# Tuning an antibody Fv against L-rhamnose mutarotase

The target was L-rhamnose mutarotase from Alphaproteobacteria, an enzyme that interconverts the anomers of L-rhamnose. The site was a largely helical patch mixing charged and hydrophobic side chains.

Target sequence: MGDLGLHVSGFVLRVRPGKTEEYKRRHAEIWPEMLRALRASGVVSYDIFLNEPNRMVFGHLFRRHALDPNVPEDPVIIRWRGYMADVLEMAGDQPLREPLEHVFHMEFDTGVHPDAVRDA

Starting heavy and light variable domains: VH: QVQLQQPGAELVKPGASVKLSCKASGYTFTDYAMNWVKQRPGQGLEWIGNIRALIRFTHYNEKFKNKATLTVDTSSSTAYMQLSSLTSDDSAVYYCANLYESEVYWGQGTLVTVSA VL: DIVMTQAAPSVPVTPGESVSISCRSSKSISDPLGYYSLYWFLQRPGQSPQLLIYRASERASGVPDRFSGSGSGTAFTLRISRVEAEDVGVYYCLQDDESPYTFGAGTKLELK

Predicted starting complex, target first:
């Protein structure tokens, strides 16, 4: 039984003018410790989609567990946020983050090869 | 103990392709990029590109993007580089390497010789 | 592309001397957290490269304290105090601040 939206997050961030290529580069070169921190926080998958004309990135993130708001954030994630501050539009010390409402989910009983998805 | 195991040598003909392997052990293969570096005899080091198994993206030096194709097999912790349309300019030692801050490990290199 | 320039192709040395090897980048390679994305490697004859320094100044595990790295911005230096015979080889700098990652052309340390 799947609960619609139970452990999925959708959000928008905005990339600073002229920083779109740097944003892409830093994700392609994501820190090994950042991958470990994301795994430890329960992340199963994380896609980021870019709308370049509007400098918007759309995050789609799925976790095994709901985040516990009483657990302190991993220091690596805090360091990553500081690292990205010159690339993302900020609200204080956080990226200006706009959560998205999850409005539709559907899934079929078909396996999709991960490499084929990359090409599509 | 970290090891990157590469075959010692490959002798190939011009126009052919070769697929070089790099088997990693002693660390979490999927957390790091695997880099490939070319060194012609008596010459310097030249970065070809890298591949990150977990996020399945590759980076290529533009000079090599039509020459090299990087792949991984996560079940065997093995990275591969295929070199296509070989010419004498491709004769070199090819290293695989993990190159991240203090976590640096090099394979012993594979000598590719392209001989008519 | 960031060009890494090692101006001296070779440096002759007598054991016991101290030497410095320069590397310049065509643009700044500091990251937003203030670290420098610069490595120094030694390649001894017939061997794979070996890490000496990362982050411009941090010594890798097992590297003797006679090796030190310094510099900032676009100018970086590897210093070797009291050179020993096993220090001969080619020294390369590498930047990984942006793709493509680029090496300097190398500086060969030779015994006089």
């Amino acid at each position: 039984m799947g609960d619609l939206g139970l452990h999925v997050s959708g959000f928008v961030l905005r990339v600073r003018p002229g920083k779109t290529e740097e944003y892409k580069r830093r994700h392609a070169e994501i820190w090994p410790e950042m991958l470990r921190a994301l795994r430890a926080s329960g992340v199963v998958s994380y896609d980021i989609f870019l709308n370049e004309p509007n400098r918007m990135v759309f995050g789609h993130l799925f976790r095994r567990h709901a985040l516990d708001p009483n657990v302190p954030e991993d220091p690596v994630i805090i360091r990553w946020r500081g690292y990205m501050a010159d690339v993302l539009e900020m609200a204080g010390d956080q990226p200006l983050r706009e959560p998205l409402e999850h409005v539709f989910h559907m899934e079929f009983d078909t396996g999709v090869h991960p490499d084929a998805v990359r090409d599509a | 103990q970290v090891q990157l195991q590469q075959p010692g040598a490959e002798l190939v003909k011009p126009g052919a392709s070769v697929k070089l392997s790099c088997k990693a052990s002693g660390y979490t293969f999927t957390d790091y990029a695997m880099n490939w570096v070319k060194q012609r005899p008596g010459q310097g080091l030249e970065w070809i590109g890298n591949i990150r198994a977990l996020i399945r993206f590759t980076h290529y030096n533009e000079k090599f993007k039509n020459k090299a194709t990087l792949t991984v097999d996560t079940s065997s912790s093995t990275a591969y580089m295929q070199l296509s349309s070989l010419t004498s300019d491709d004769s070199a030692v090819y290293y695989c390497a993990n190159l991240y801050e203090s976590e640096v490990y090099w394979g012993q290199g594979t000598l590719v010789t392209v001989s008519a | 592309d960031i060009v890494m320039t090692q101006a001296a192709p070779s440096v002759p040395v007598t054991p016991g001397e101290s030497v410095s090897i320069s590397c310049r980048s065509s643009k700044s390679i500091s990251d937003p957290l203030g670290y420098y994305s610069l490595y120094w490697f030694l390649q001894r004859p017939g061997q794979s490269p070996q890490l000496l320094i990362y982050r411009a100044s941090e010594r890798a595990s097992g590297v003797p304290d006679r090796f030190s790295g310094s510099g900032s911005g676009t100018a970086f230096t590897l210093r070797i105090s009291r050179v020993e015979a096993e220090d001969v080889g080619v020294y390369y700098c590498l930047q990984d601040d942006e793709s493509p990652y680029t090496f300097g052309a190398g500086t060969k340390l030779e015994l006089k």

Numbering runs sequentially along each chain, without an antibody scheme. All structures and binding outcomes here were predicted by computer, and none was measured. Each variant was compared with the parent sequence, meaning the best design up to that point.

## The tyrosines of CDR-L3 and CDR-H1

Light Y101T replaced a tyrosine resting against target Glu29. Predicted affinity fell sharply. The variant had no reliable pose, perhaps because threonine was too short to cover the same surface.

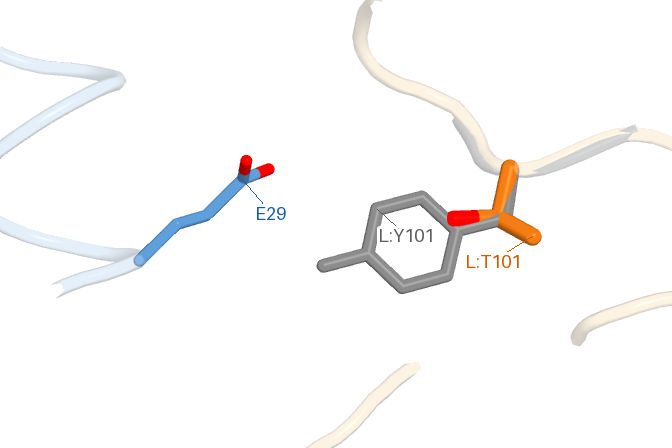
Light Y101T near target Glu29, with the variant laid onto the earlier pose, the old side chain gray, the new one orange and target residues blue. Only one of the repeated predictions is pictured each time, with dashes for its possible hydrogen bonds; some don't hold up in repeat predictions, and the text doesn't count them.

Heavy Y32A removed a ring that lay on target Pro32 and hydrogen-bonded to target Arg36. This variant ranked lower and could not be placed with confidence. Aromatic rings stack well on proline, and a methyl group was probably a poor substitute.

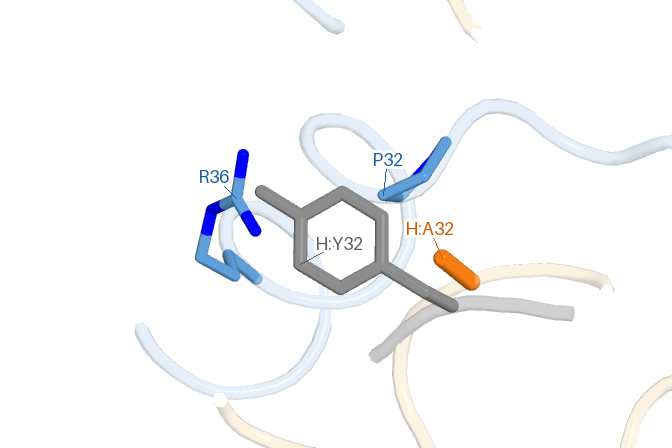
Heavy Y32A with target Pro32 and Arg36.

Heavy Y32W put a larger ring in place of the same tyrosine, with its contacts to target Pro32 and Arg36. It underperformed badly in silico, again without a trustworthy pose. Together with alanine, this suggested a space suited to a ring of about tyrosine's size.

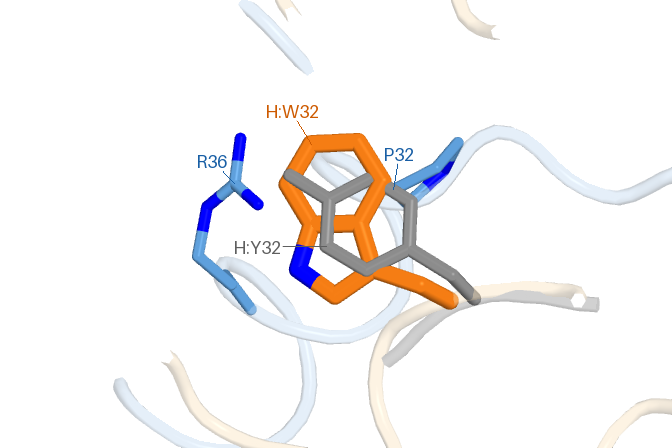
Heavy Y32W with target Pro32 and Arg36.

## CDR-H3 and the surrounding loops

Heavy E101L changed a glutamate that had no stable contact with the target. Predicted binding improved, and this became the parent sequence. Leucine made no lasting contact either, so any explanation had to be indirect. Removing a negative charge from a loop facing target Glu33 was one possibility.

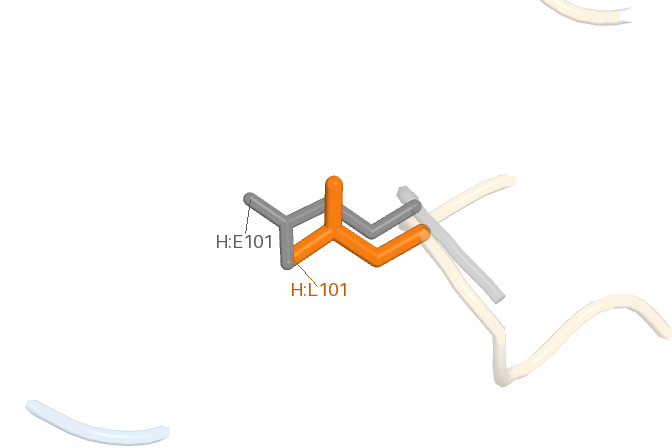
Heavy E101L, with no target residue close enough to be drawn.

Heavy Y100W enlarged a tyrosine that sat on target Pro32 and Glu33 and hydrogen-bonded to the latter. The variant was inferior by the score. Tryptophan kept those interactions and reached target Trp31, while heavy Glu103 gained a salt bridge to target Arg36, so the contacts did not explain the drop.

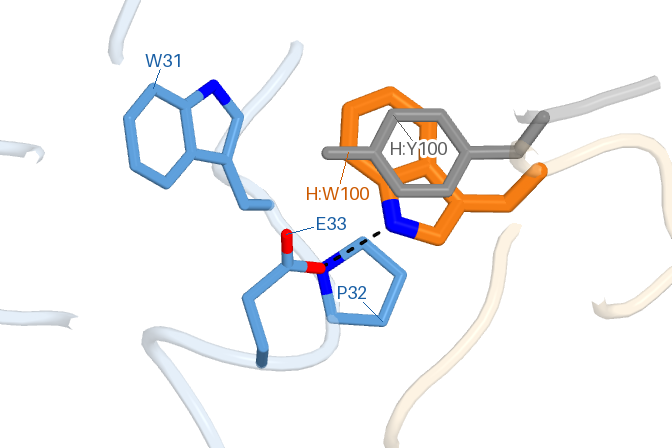
Heavy Y100W with target Trp31, Pro32 and Glu33.

Heavy I55L altered the branching of a CDR-H2 side chain lying against target Ala28. Predicted binding was essentially unchanged, and the parent sequence stayed. Leucine only grazed target His27, Ala28 and Ile30, suggesting that close packing here counted for little.

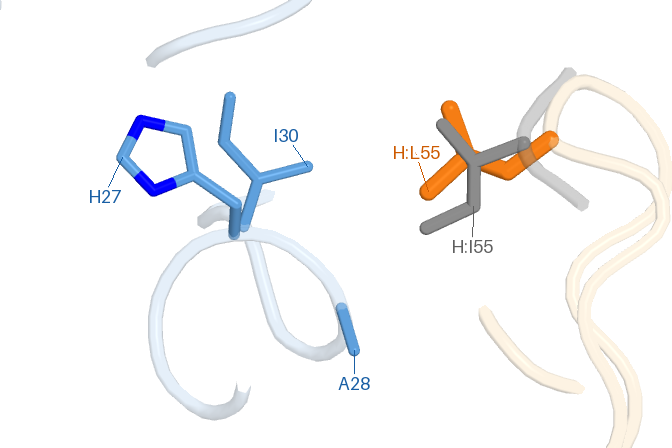
Heavy I55L with target His27, Ala28 and Ile30.

Heavy D31N and heavy Y100K came together. The aspartate had formed salt bridges with target Arg36 and Arg39, and the tyrosine had covered target Pro32 and hydrogen-bonded to Glu33. The pair ranked far lower and gave no dependable pose. Losing the charge, the ring or both could have been responsible.

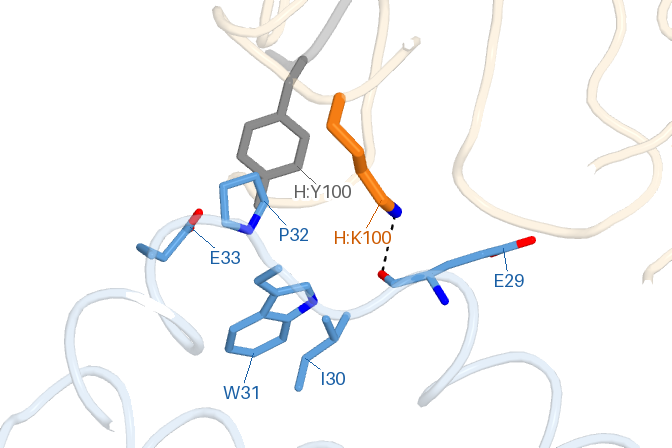
Heavy Y100K with target Glu29, Ile30, Trp31, Pro32 and Glu33.

Heavy R52Q neutralized an arginine that by now only brushed target Glu29 and Ile30. Predicted affinity rose, and the swap was carried forward. Glutamine made only a glancing contact with target Leu35. The benefit may have come from shedding a bulky, poorly paired charge near an arginine-rich surface.

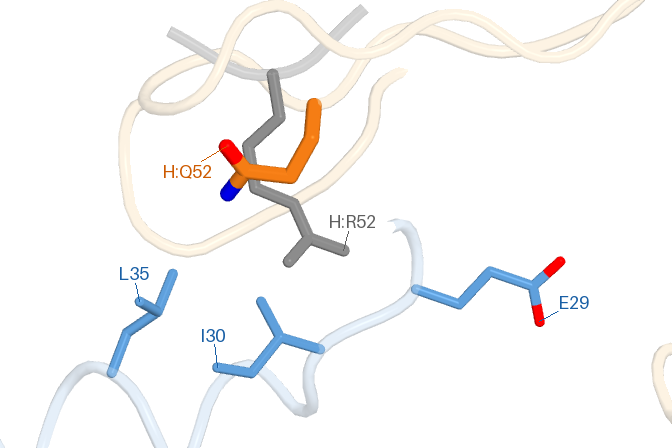
Heavy R52Q with target Glu29, Ile30 and Leu35.

Heavy Y100F removed the hydroxyl from the ring that lay on target Pro32 and hydrogen-bonded to Glu33. Predicted binding was greatly reduced. Phenylalanine packed against target Trp31, Pro32 and Glu33 but could not donate the hydrogen bond, and light Leu33 lost touch with target Trp31. The glutamate apparently needed a polar partner beside it.

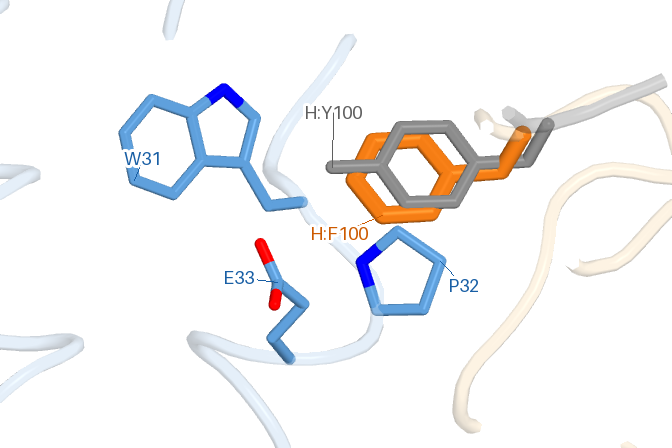
Heavy Y100F with target Trp31, Pro32 and Glu33.

Heavy Y100W was then paired with light D97L. The tyrosine still engaged target Pro32 and Glu33, and the aspartate had a backbone hydrogen bond with target Arg25. This variant outperformed the parent sequence in silico, and both swaps were kept.

Tryptophan added target Trp31 and preserved the Glu33 bond through its ring NH. Leucine barely reached target Arg25, and heavy Asp31 lost its bridge to target Arg36. Y100W alone had ranked lower before R52Q, so the gain could have reflected D97L, the pairing or the new background.

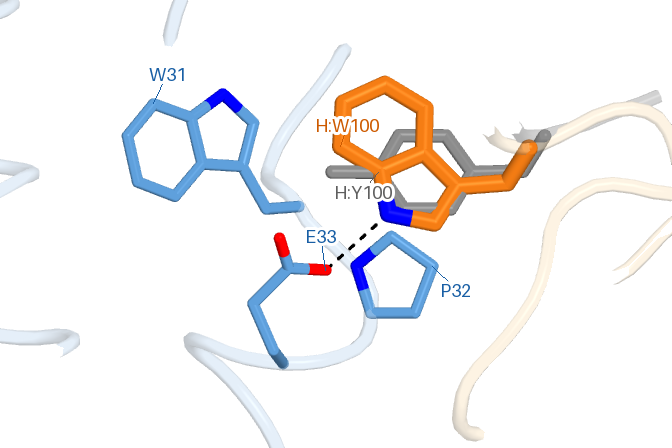
Heavy Y100W with target Trp31, Pro32 and Glu33.

## CDR-H2 and the CDR-L1 patch

Heavy F57L traded the ring resting on target Ala28 for an aliphatic side chain. Predicted affinity fell. Leucine still touched Ala28, and heavy Asp31 regained its bridge to target Arg36, so no lost contact accounted for it. A broad, flat ring may simply have covered that spot better.

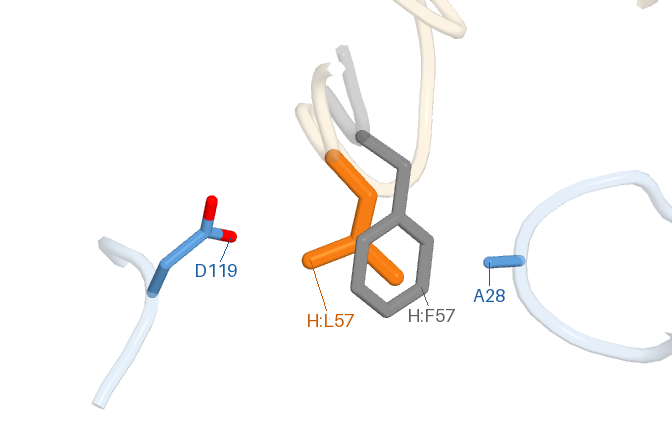
Heavy F57L with target Ala28 and Asp119.

Light P32K replaced a proline nestled against target Tyr83 and Asp86. It ranked below the parent sequence. Lysine kept both contacts and formed a salt bridge with Asp86, but it also approached the like charge of target Arg26, and light Leu33 slipped off target Gly82. Repulsion and a looser loop plausibly outweighed the new ion pair.

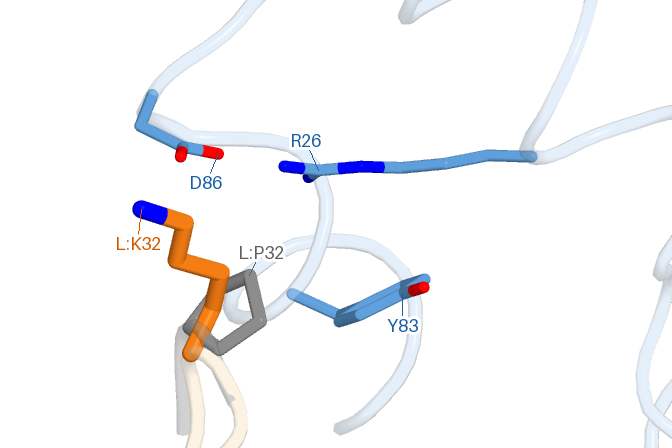
Light P32K with target Arg26, Tyr83 and Asp86.

Heavy I55L returned on the current parent sequence, where isoleucine still lay against target Ala28. This time it was superior by the score and was retained. Leucine just skimmed target Ile30, and heavy Leu54 lost its packing on target Leu35. The contacts offered no reason for the gain, which appeared to depend on the swaps accepted since the earlier attempt.

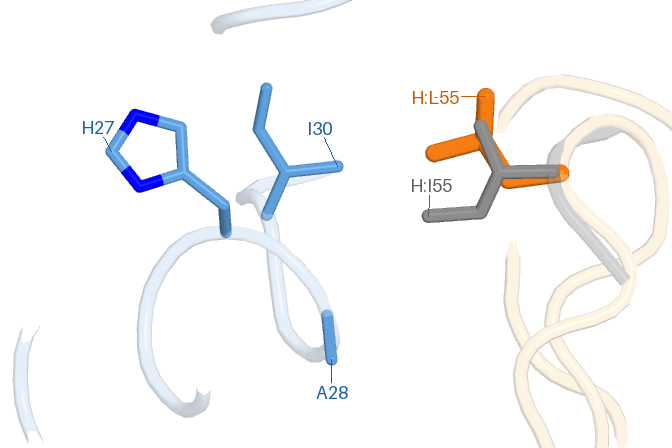
Heavy I55L with target His27, Ala28 and Ile30.

Heavy W100F was combined with light L33I. The tryptophan had covered target Trp31, Pro32 and Glu33 and hydrogen-bonded to Glu33, while the leucine had touched target Trp31, Arg79, Gly82 and Tyr83. Predicted binding was reduced.

Phenylalanine lost the hydrogen bond, isoleucine lost target Trp31, and light Arg55 came close to the like charge of target Arg79. The result fitted the earlier phenylalanine variant, but neither swap could be blamed alone.

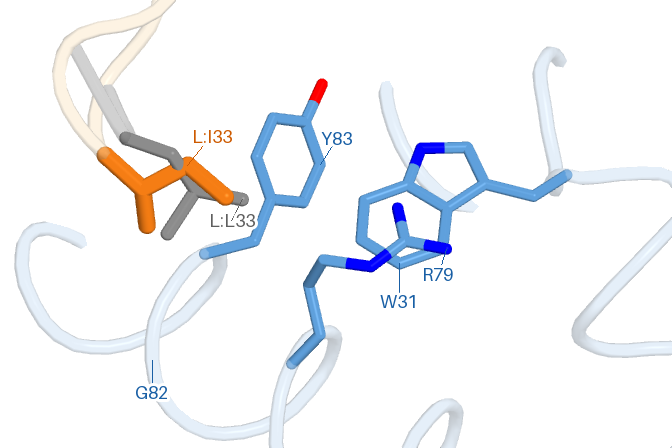
Light L33I with target Trp31, Arg79, Gly82 and Tyr83.

## Positions 31 to 33 of the heavy and light chains

Heavy D31E lengthened the acid that was paired with target Arg39. The variant ranked about level with the parent sequence and was not adopted. Glutamate bridged both target Arg36 and Arg39 and packed against Arg36. Its extra flexibility may have offset the added contact.

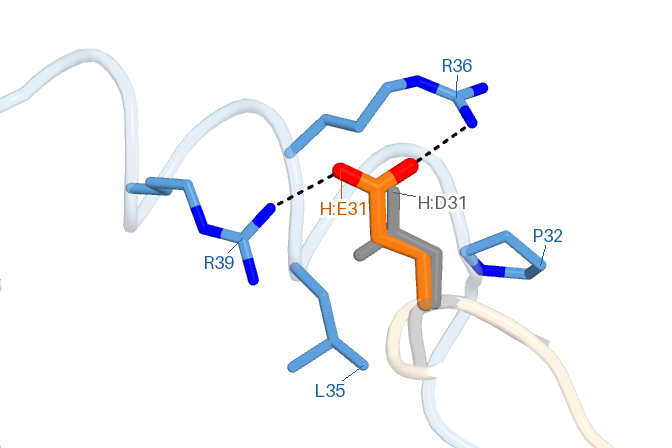
Heavy D31E with target Pro32, Leu35, Arg36 and Arg39.

Light L33P replaced the leucine seated among target Trp31, Arg79, Gly82 and Tyr83. Predicted affinity dropped steeply. Proline held no steady contact, light Pro32 came away from target Tyr83, and light Arg55 neared target Arg79. The swap likely both vacated a hydrophobic patch and distorted the loop.

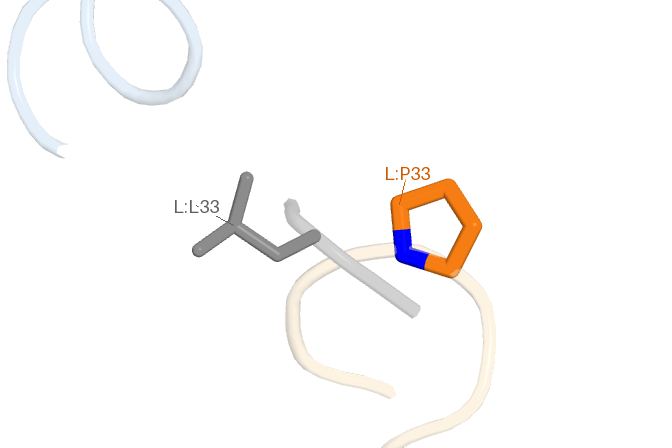
Light L33P, with the old binder laid onto the new pose and no target residue close enough to be drawn.

Heavy Y32F took the hydroxyl off the tyrosine that lay on target Pro32 and hydrogen-bonded to Arg36. Predicted binding stayed about the same, so the parent sequence remained. Phenylalanine kept the proline contact, and heavy Asp31 picked up a salt bridge to target Arg36. Ring size seemed to matter more here than the hydroxyl.

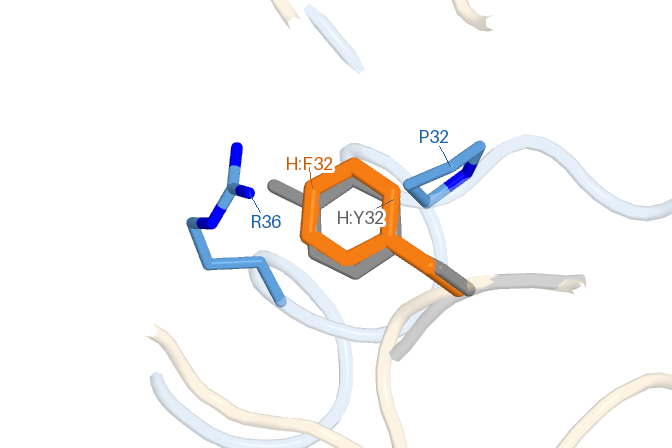
Heavy Y32F with target Pro32 and Arg36.

## What this target wants from a binder

The best design carried heavy R52Q, I55L, Y100W and E101L, plus light D97L. It ranked far higher than the starting Fv and had a confidently predicted interface.

Final sequences: VH: QVQLQQPGAELVKPGASVKLSCKASGYTFTDYAMNWVKQRPGQGLEWIGNIQALLRFTHYNEKFKNKATLTVDTSSSTAYMQLSSLTSDDSAVYYCANLWLSEVYWGQGTLVTVSA VL: DIVMTQAAPSVPVTPGESVSISCRSSKSISDPLGYYSLYWFLQRPGQSPQLLIYRASERASGVPDRFSGSGSGTAFTLRISRVEAEDVGVYYCLQDLESPYTFGAGTKLELK

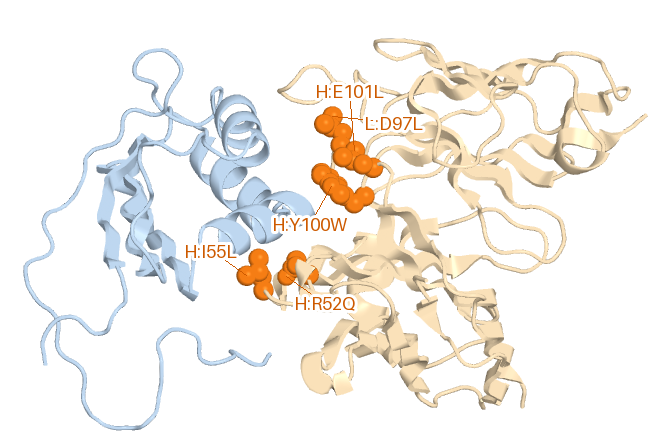
The whole final complex, with the target pale blue, the binder pale orange and side chains that differ from the start as orange spheres.

The predictions favored two heavy-chain aromatics around target Pro32. Heavy position 100 needed a ring able to donate a hydrogen bond to target Glu33, meaning tyrosine or tryptophan depending on the background. Heavy position 32 took tyrosine or phenylalanine, but not alanine or tryptophan.

On the light chain, they favored Leu33 against target Trp31, Arg79, Gly82 and Tyr83, with Pro32 beside it on Tyr83. Heavy Phe57 and His59 covered target Ala28, and position 57 preferred its ring to leucine. Target Arg39 and Arg36 were met by heavy Asp31 and Glu103, with either acid serving at position 31. Away from the firm contacts, uncharged residues were preferred at heavy positions 52 and 101.

The models argued against phenylalanine at heavy 100, lysine at light 32 near target Arg26, proline at light 33 and threonine in place of light Tyr101. Extra salt bridges did not reliably raise predicted affinity, and the same swap could fare differently as the parent sequence changed.